Interviewer: The target is elongation factor 1-beta from Thermoprotei: MSSGSSYGQVVVVMKIYPKGVEVDLKDIVNEFKERIDQKYRILKWEEEYIAFGYKALRLYVLAPEELEGGTEELENIAKSIEAVDNVDIELVSRVMF

The starting nanobody is: QVQLQESGGGLVQAGGSLRLSCAASGSISGIIARGWYRQAPGKQRELVAHSTFDGTTDYADSVKGRFTISRDNAKNTVYLQMNSLKPEDTAVYYCNAYSMRSPDTFSLYWGQGTQVTVSS

Co-folded model of the target and the binder:
């Protein structure tokens, strides 16, 4: 823990929509992990059932609170993944201590 | 409230091994990620190992291949197996936990730390 720091952390909750039902969501998680900078860290991920076997991926990403450009870098990284169709930011919430 | 208690630190010869433990108690059902950090005198606290609930792990480059984070869910305990220890691994080791109490509420908890000293 940083003494005297004015910067905190947030959790960015991202919803990632794969291109099809056959996409293994773990592969998206692994590729995202490989592409993010070390200032980001995945805390949790889960599947969200949508319909007809189609599932979306929800990622919980730890990030610095005062990030230039907000969530844009994370969104662009997720969209760059071949198996990804769309990305939404569901929530940005401060980590309390 | 989550309480974290580290144990297993001590003095060990270079090349030796230690296993650190971090037991979690209190409101533990919301914990989504656990990690180990270390801080040597005069240095910033640094990540050693991180583990998510789903088993995703990250390690600092300086410990890859030597340290392993693992979890015993029945005991609410995470471990750090430290092999091939070097004098530069000497530090206070802290565990932490990120907790999600509701879909929009996140908290960070730290343990008190345990000293690891590696002699040459």
């Amino acid at each position: 823990m940083s003494s005297g720091s004015s910067y905190g952390q947030v959790v960015v909750v991202m919803k990632i929509y794969p291109k099809g039902v056959e996409v293994d969501l773990k592969d998206i998680v692994n590729e995202f992990k490989e592409r993010i900078d070390q200032k980001y860290r995945i805390l949790k991920w889960e599947e969200e059932y949508i319909a007809f076997g189609y599932k979306a991926l929800r990622l919980y990403v730890l990030a610095p609170e005062e990030l230039e450009g907000g969530t844009e870098e994370l969104e662009n990284i997720a969209k760059s993944i071949e198996a990804v169709d769309n990305v939404d930011i569901e929530l940005v919430s401060r980590v309390m201590f | 409230q989550v309480q974290l208690q580290e144990s297993g630190g001590g003095l060990v010869q270079a090349g030796g091994s230690l296993r650190l433990s971090c037991a979690a108690s209190g409101s533990i059902s919301g914990i989504i990620a656990r990690g180990w950090y270390r801080q040597a005198p005069g240095k910033q606290r640094e990540l050693v190992a991180h583990s998510t609930f789903d088993g995703t792990t990250d390690y600092a480059d300086s410990v890859k291949g030597r340290f392993t984070i693992s979890r015993d869910n029945a005991k609410n305990t995470v471990y750090l197996q430290m092999n091939s220890l070097k004098p530069e691994d000497t530090a206070v080791y802290y565990c932490n936990a990120y907790s999600m109490r509701s879909p929009d509420t996140f908290s960070l908890y730290w343990g008190q730390g345990t000293q690891v000293t590696v002699s040459s």

Designer: Every structure and binding outcome we discuss is computed, not measured.

Interviewer: Numbering each chain sequentially, what does D54->W + Y98->M do to the nanobody?

Designer: D54, in CDR2, hydrogen-bonds to and rests against target W45. Y98, in CDR3, hydrogen-bonds to target Q9 and packs against L43, L62 and V95. The pair is predicted to impair binding severely, leaving no reliable pose. Both side chains lose their original polar groups, so either could be responsible.

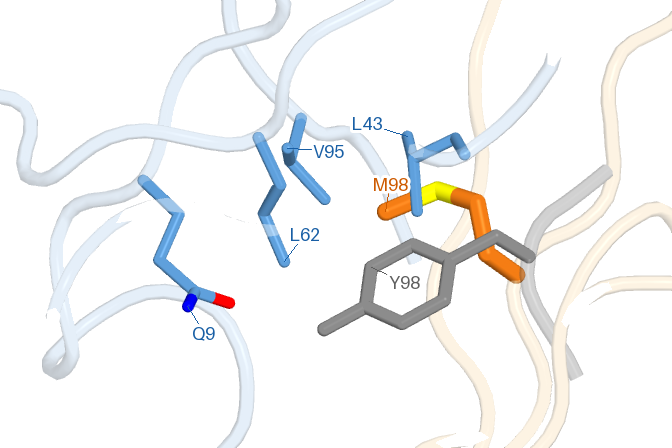
Y98->M beside target Q9, L43, L62 and V95, with the old side chain gray, the new one orange and target residues blue. Only one of the repeated predictions is pictured each time, with dashes for its possible hydrogen bonds; some don't hold up in repeat predictions, and the text doesn't count them.

Interviewer: And L108->A, in CDR3?

Designer: L108 makes a backbone-to-backbone hydrogen bond with target M96. Alanine is computed to be neutral, so the starting design remains the template. The bond survives, as it needs no particular side chain, while A108 touches target F97 and binder S107 meets M96.

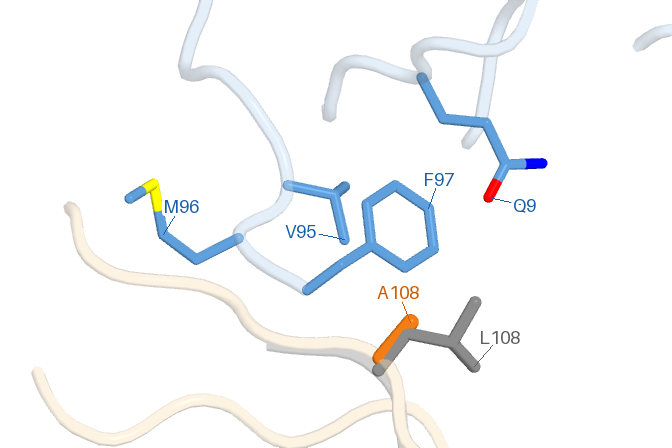
L108->A with target Q9, V95, M96 and F97.

Interviewer: What about T105->I?

Designer: This CDR3 threonine has no consistent target contact. Predicted binding stays about the same. Isoleucine only grazes target M96, probably burying too little surface to matter.

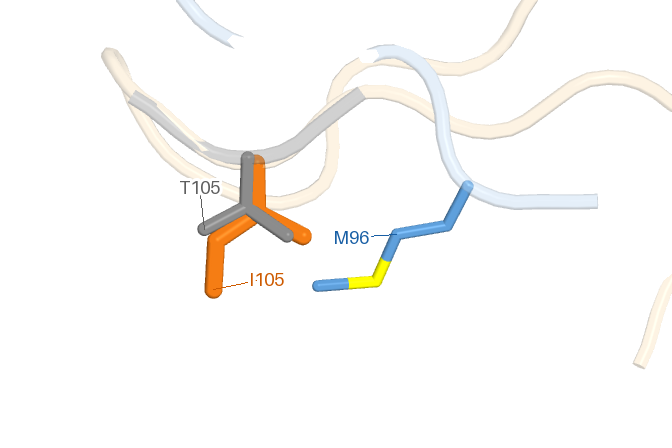
T105->I near target M96.

Interviewer: How does D104->T + F106->W fare?

Designer: In CDR3, D104 touches target L91 and hydrogen-bonds through its backbone to S93. F106 lies against target V11, Y60 and S93 and pairs backbones with M96. The mutant is computed to be highly unfavorable, with no dependable pose. Tryptophan may be too bulky, but its effect cannot be separated from threonine's.

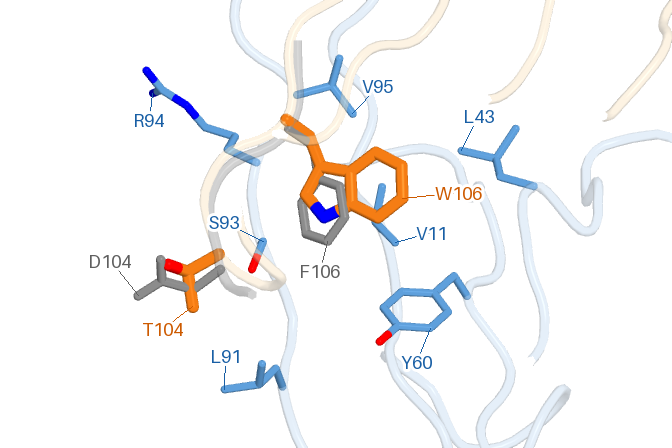
D104->T + F106->W among target V11, L43, Y60, L91 and S93 to V95.

Interviewer: And D54->F + F106->M?

Designer: These replace the aspartate bonded to target W45 and the ring against V11 and Y60. Together they are predicted to impair binding greatly, and no convincing complex emerges. Losing either the hydrogen bond or the flat aromatic surface could explain it.

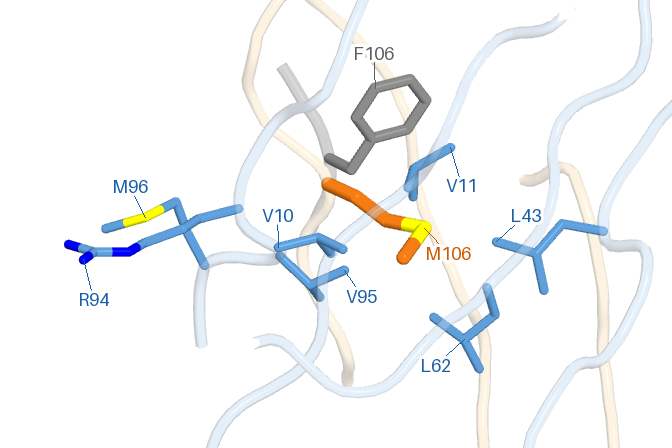
F106->M, overlaid on the template's pose, near target V11, L43, L62 and V95.

Interviewer: What happens with I32->R + F106->L?

Designer: I32, in CDR1, sits against target L43 and K44, while F106 covers the V11 patch. This combination is computed to be strongly unfavorable, again without a trustworthy pose. Arginine may repel K44, or leucine may fill the patch poorly.

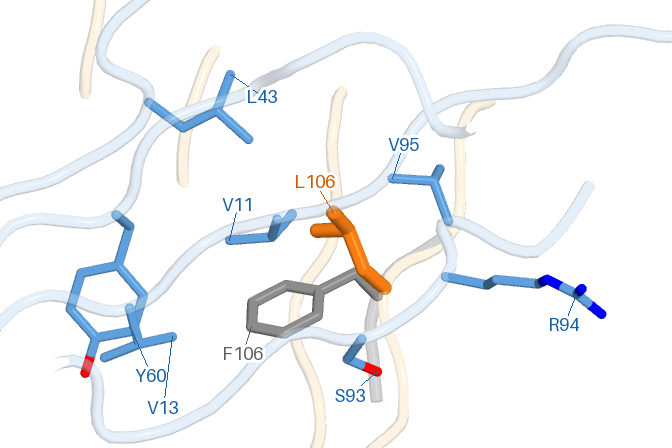
F106->L, overlaid on the template's pose, near target V11, L43, Y60 and V95.

Interviewer: What does T57->I do in CDR2?

Designer: T57 hydrogen-bonds to target K33 through its backbone. Isoleucine is predicted to improve binding, and this mutant becomes the template. The K33 bond persists, and binder D54 gains one to the backbone of target W45. With no new contact from the isoleucine itself, the benefit may come from how the loop settles.

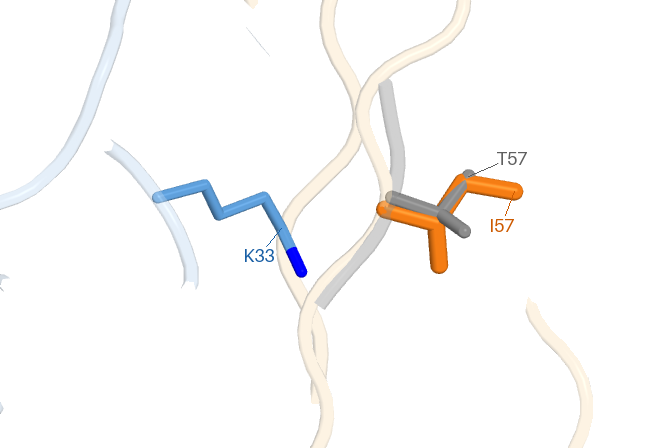
T57->I beside target K33.

Interviewer: And Y98->L?

Designer: The tyrosine bonds to target Q9 and covers L43, L62 and V95. Leucine is computed to be very unfavorable, yielding no reliable pose. Hydrophobicity alone seems insufficient here: leucine lacks both the ring and the hydroxyl.

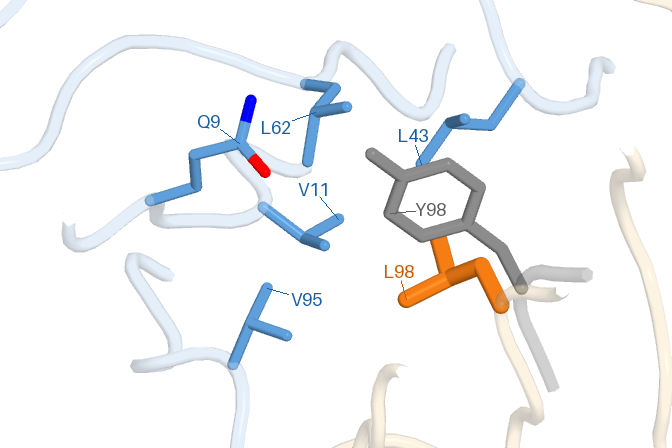
Y98->L among target Q9, V11, L43, L62 and V95.

Interviewer: What about P103->Y?

Designer: This CDR3 proline just brushes target L91. The prediction is essentially unchanged, so the template stays. Tyrosine does pack against L91, but that added contact apparently contributes little.

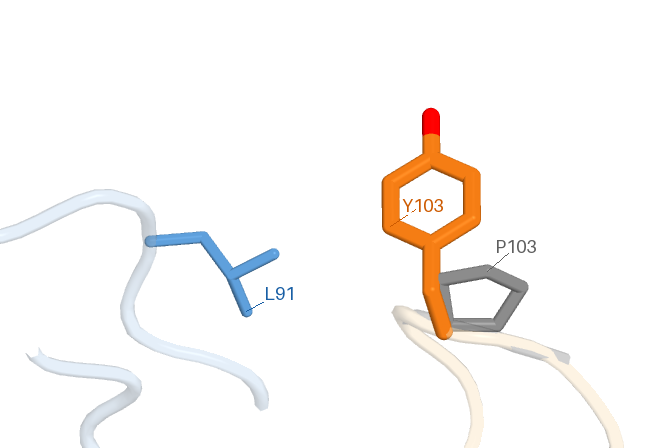
P103->Y beside target L91.

Interviewer: How does Y98->N come out?

Designer: It replaces the ring spanning target Q9 and the L43 patch, and is predicted to impair binding sharply. The nanobody adopts another pose, with N98 against target F97. Asparagine can hydrogen-bond, but probably lacks tyrosine's reach and nonpolar surface.

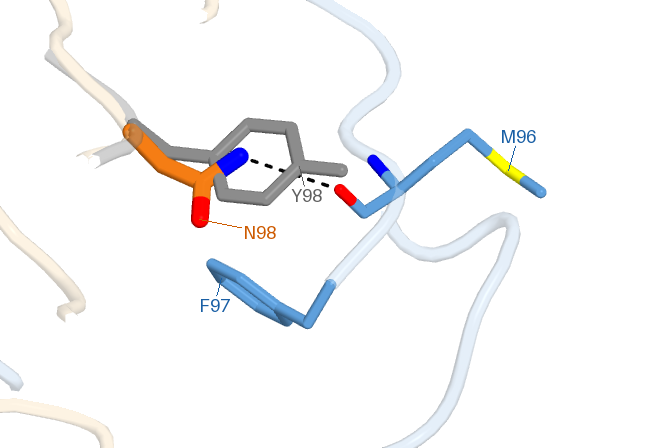
Y98->N near target M96 and F97, with the two binders superimposed.

Interviewer: And M100->Q, in CDR3?

Designer: M100 leans on target K44 and Y60. Glutamine is computed to be favorable and joins the template. It trades that packing for a hydrogen bond to K44, whose charged tip plausibly suits an amide better than a thioether.

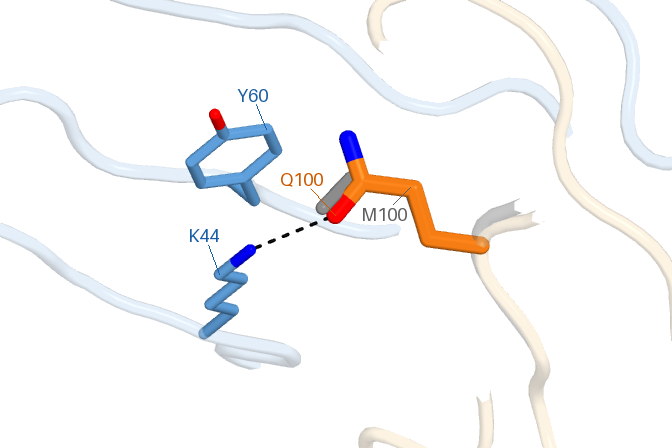
M100->Q with target K44 and Y60.

Interviewer: What does T52->R do?

Designer: T52, in CDR2, rests on target L43. Arginine is predicted to impair binding heavily. It contacts target I42 and L43 and bonds to the I42 backbone, but brings positive charge close to K33. Binder Y37, H50 and D54 also lose hydrogen bonds to target R41, the I42 backbone and the W45 backbone, respectively. Repulsion and crowding are likely causes.

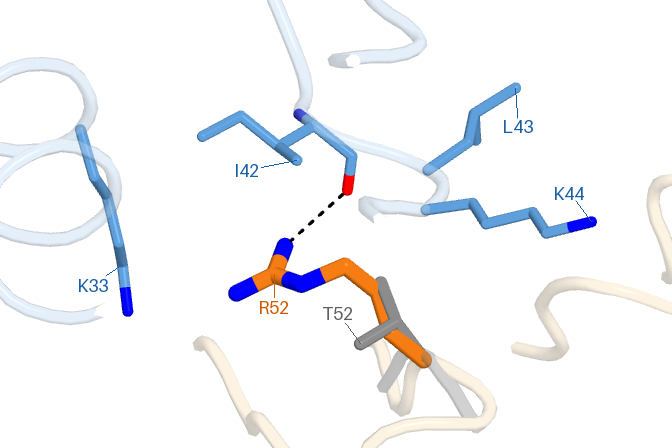
T52->R among target K33, I42, L43 and K44.

Interviewer: And I32->L?

Designer: I32 packs against target L43 and K44. The swap is computed to be unfavorable. Leucine touches the same residues, so the contacts don't explain it, though isoleucine's branching may fit better.

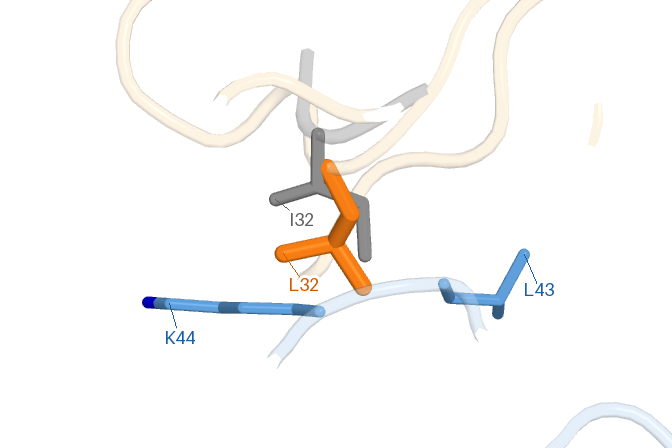
I32->L against target L43 and K44.

Interviewer: What about L108->M?

Designer: In the current template, L108 pairs backbones with target M96 and touches F97. Methionine makes little predicted difference and is not kept. Both contacts remain, which, as with alanine, suggests the backbone matters most.

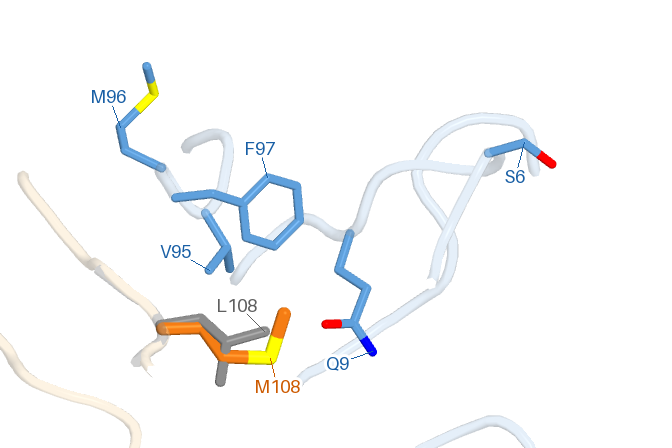
L108->M with target S6, Q9, V95, M96 and F97.

Interviewer: How does T56->V + S107->Y fare?

Designer: T56, in CDR2, touches target K33, and S107, in CDR3, skims V95 and M96. The pair is predicted to improve binding, giving a new template. V56 contacts target K33 and I42, and Y107 lies against M96 and F97. Binder D58 gains packing with K33, although Y37 loses its bond to R41. Extra nonpolar contact may help, but neither mutation is tested alone.

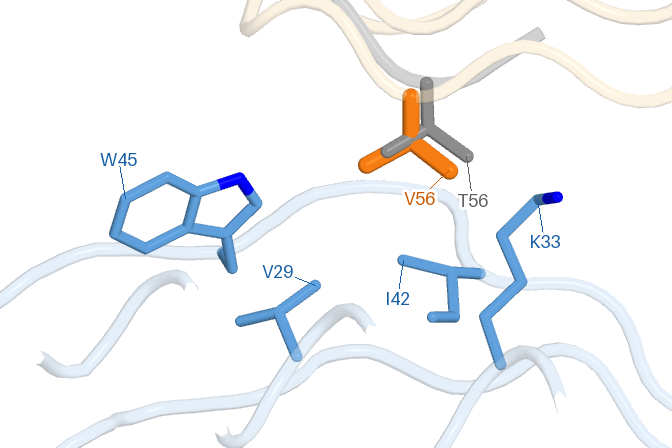
T56->V among target V29, K33, I42 and W45.

Interviewer: And Y107->D?

Designer: Y107 covers target M96 and F97. Aspartate is computed to be roughly neutral, and the template keeps tyrosine. D107 only grazes target V95 and M96, and binder D58 loses its packing with K33. The ring appears dispensable, hinting that V56 may account for the previous gain.

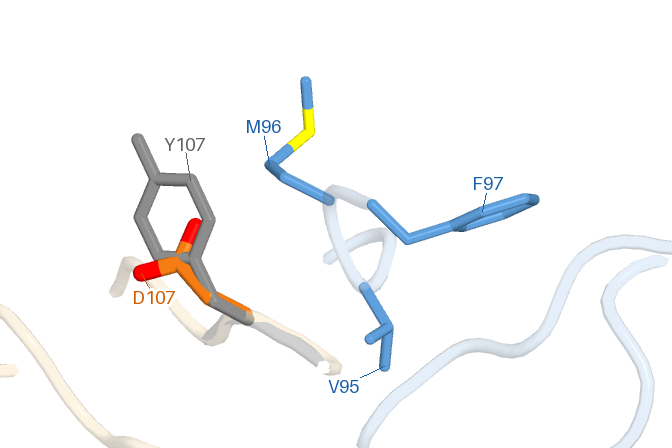
Y107->D near target V95, M96 and F97.

Interviewer: What happens with Y98->R + Y107->R?

Designer: One tyrosine touches target Q9, L43, L62 and V95, the other M96 and F97. Replacing both is computed to be deeply unfavorable. The pose changes, with R98 against target F52 and R107 lacking a consistent partner. Earlier mutants make losing Y98 the likelier cause, though this pair cannot establish that.

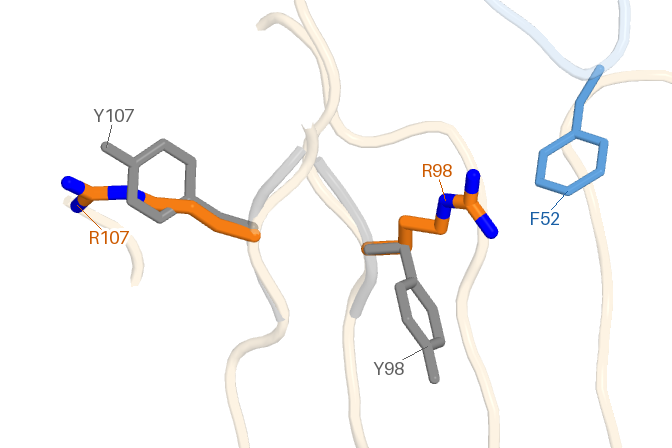
Y98->R + Y107->R near target F52, with the two binders superimposed.

Interviewer: And D54->S + Y107->L?

Designer: D54 touches target K44 and W45, hydrogen-bonding to W45's side chain and backbone, while Y107 rests on M96 and F97. Predicted binding holds about level, so the template stands. S54 still packs and hydrogen-bonds with W45, and L107 only brushes V95 and M96. A small polar residue may suffice at 54.

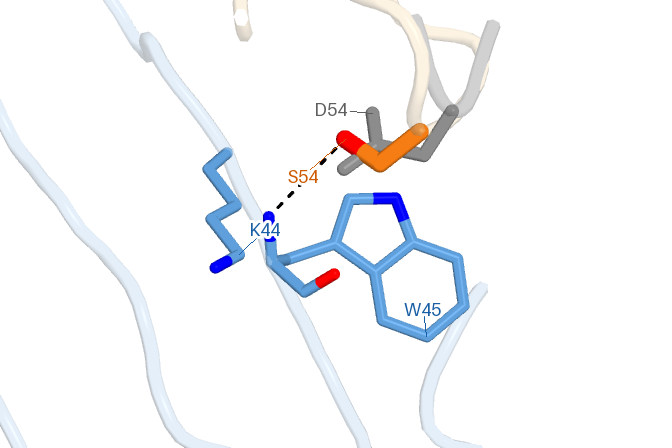
D54->S beside target K44 and W45.

Interviewer: Which design is best overall?

Designer: The one carrying T56->V + T57->I + M100->Q + S107->Y, which is predicted to improve binding greatly over the start, with a confidently modelled interface.

Its sequence is: QVQLQESGGGLVQAGGSLRLSCAASGSISGIIARGWYRQAPGKQRELVAHSTFDGVIDYADSVKGRFTISRDNAKNTVYLQMNSLKPEDTAVYYCNAYSQRSPDTFYLYWGQGTQVTVSS

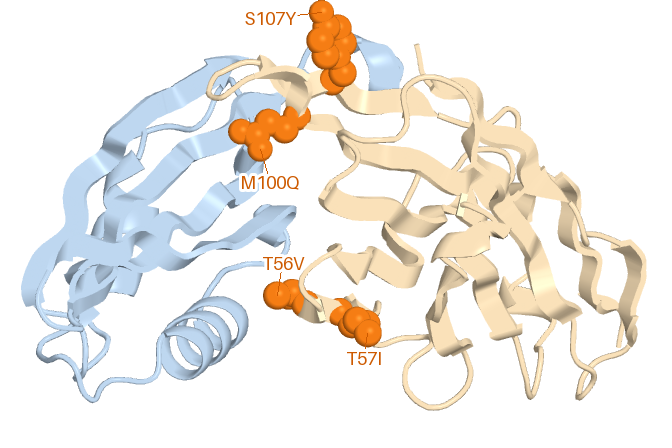
The final complex, with the target pale blue, the binder pale orange and the side chains that differ from the start as orange spheres.

Interviewer: What does this target want from a binder?

Designer: The predictions favor covering its nonpolar strand surface. Keep binder Y98 over target L43, L62 and V95, bonded to Q9, and I32 against L43 and K44. F106 over V11 and Y60 looks important too, although it only changes in double mutants. Preserve the backbone bonds from binder 106 and 108 to target M96, 104 to S93, and 57 to K33.

Among side chains, the predictions favor glutamine at 100 for target K44, a small polar residue at 54 for W45, isoleucine at 57 and probably valine at 56. The best model also retains binder H50 against target R41 and I42, and D58's salt bridge to K33. Binder positions 103, 105, 107 and 108 tolerate the swaps tried. Avoid replacing Y98, exchanging I32 for leucine, or putting a long, positive side chain at 52 near target K33.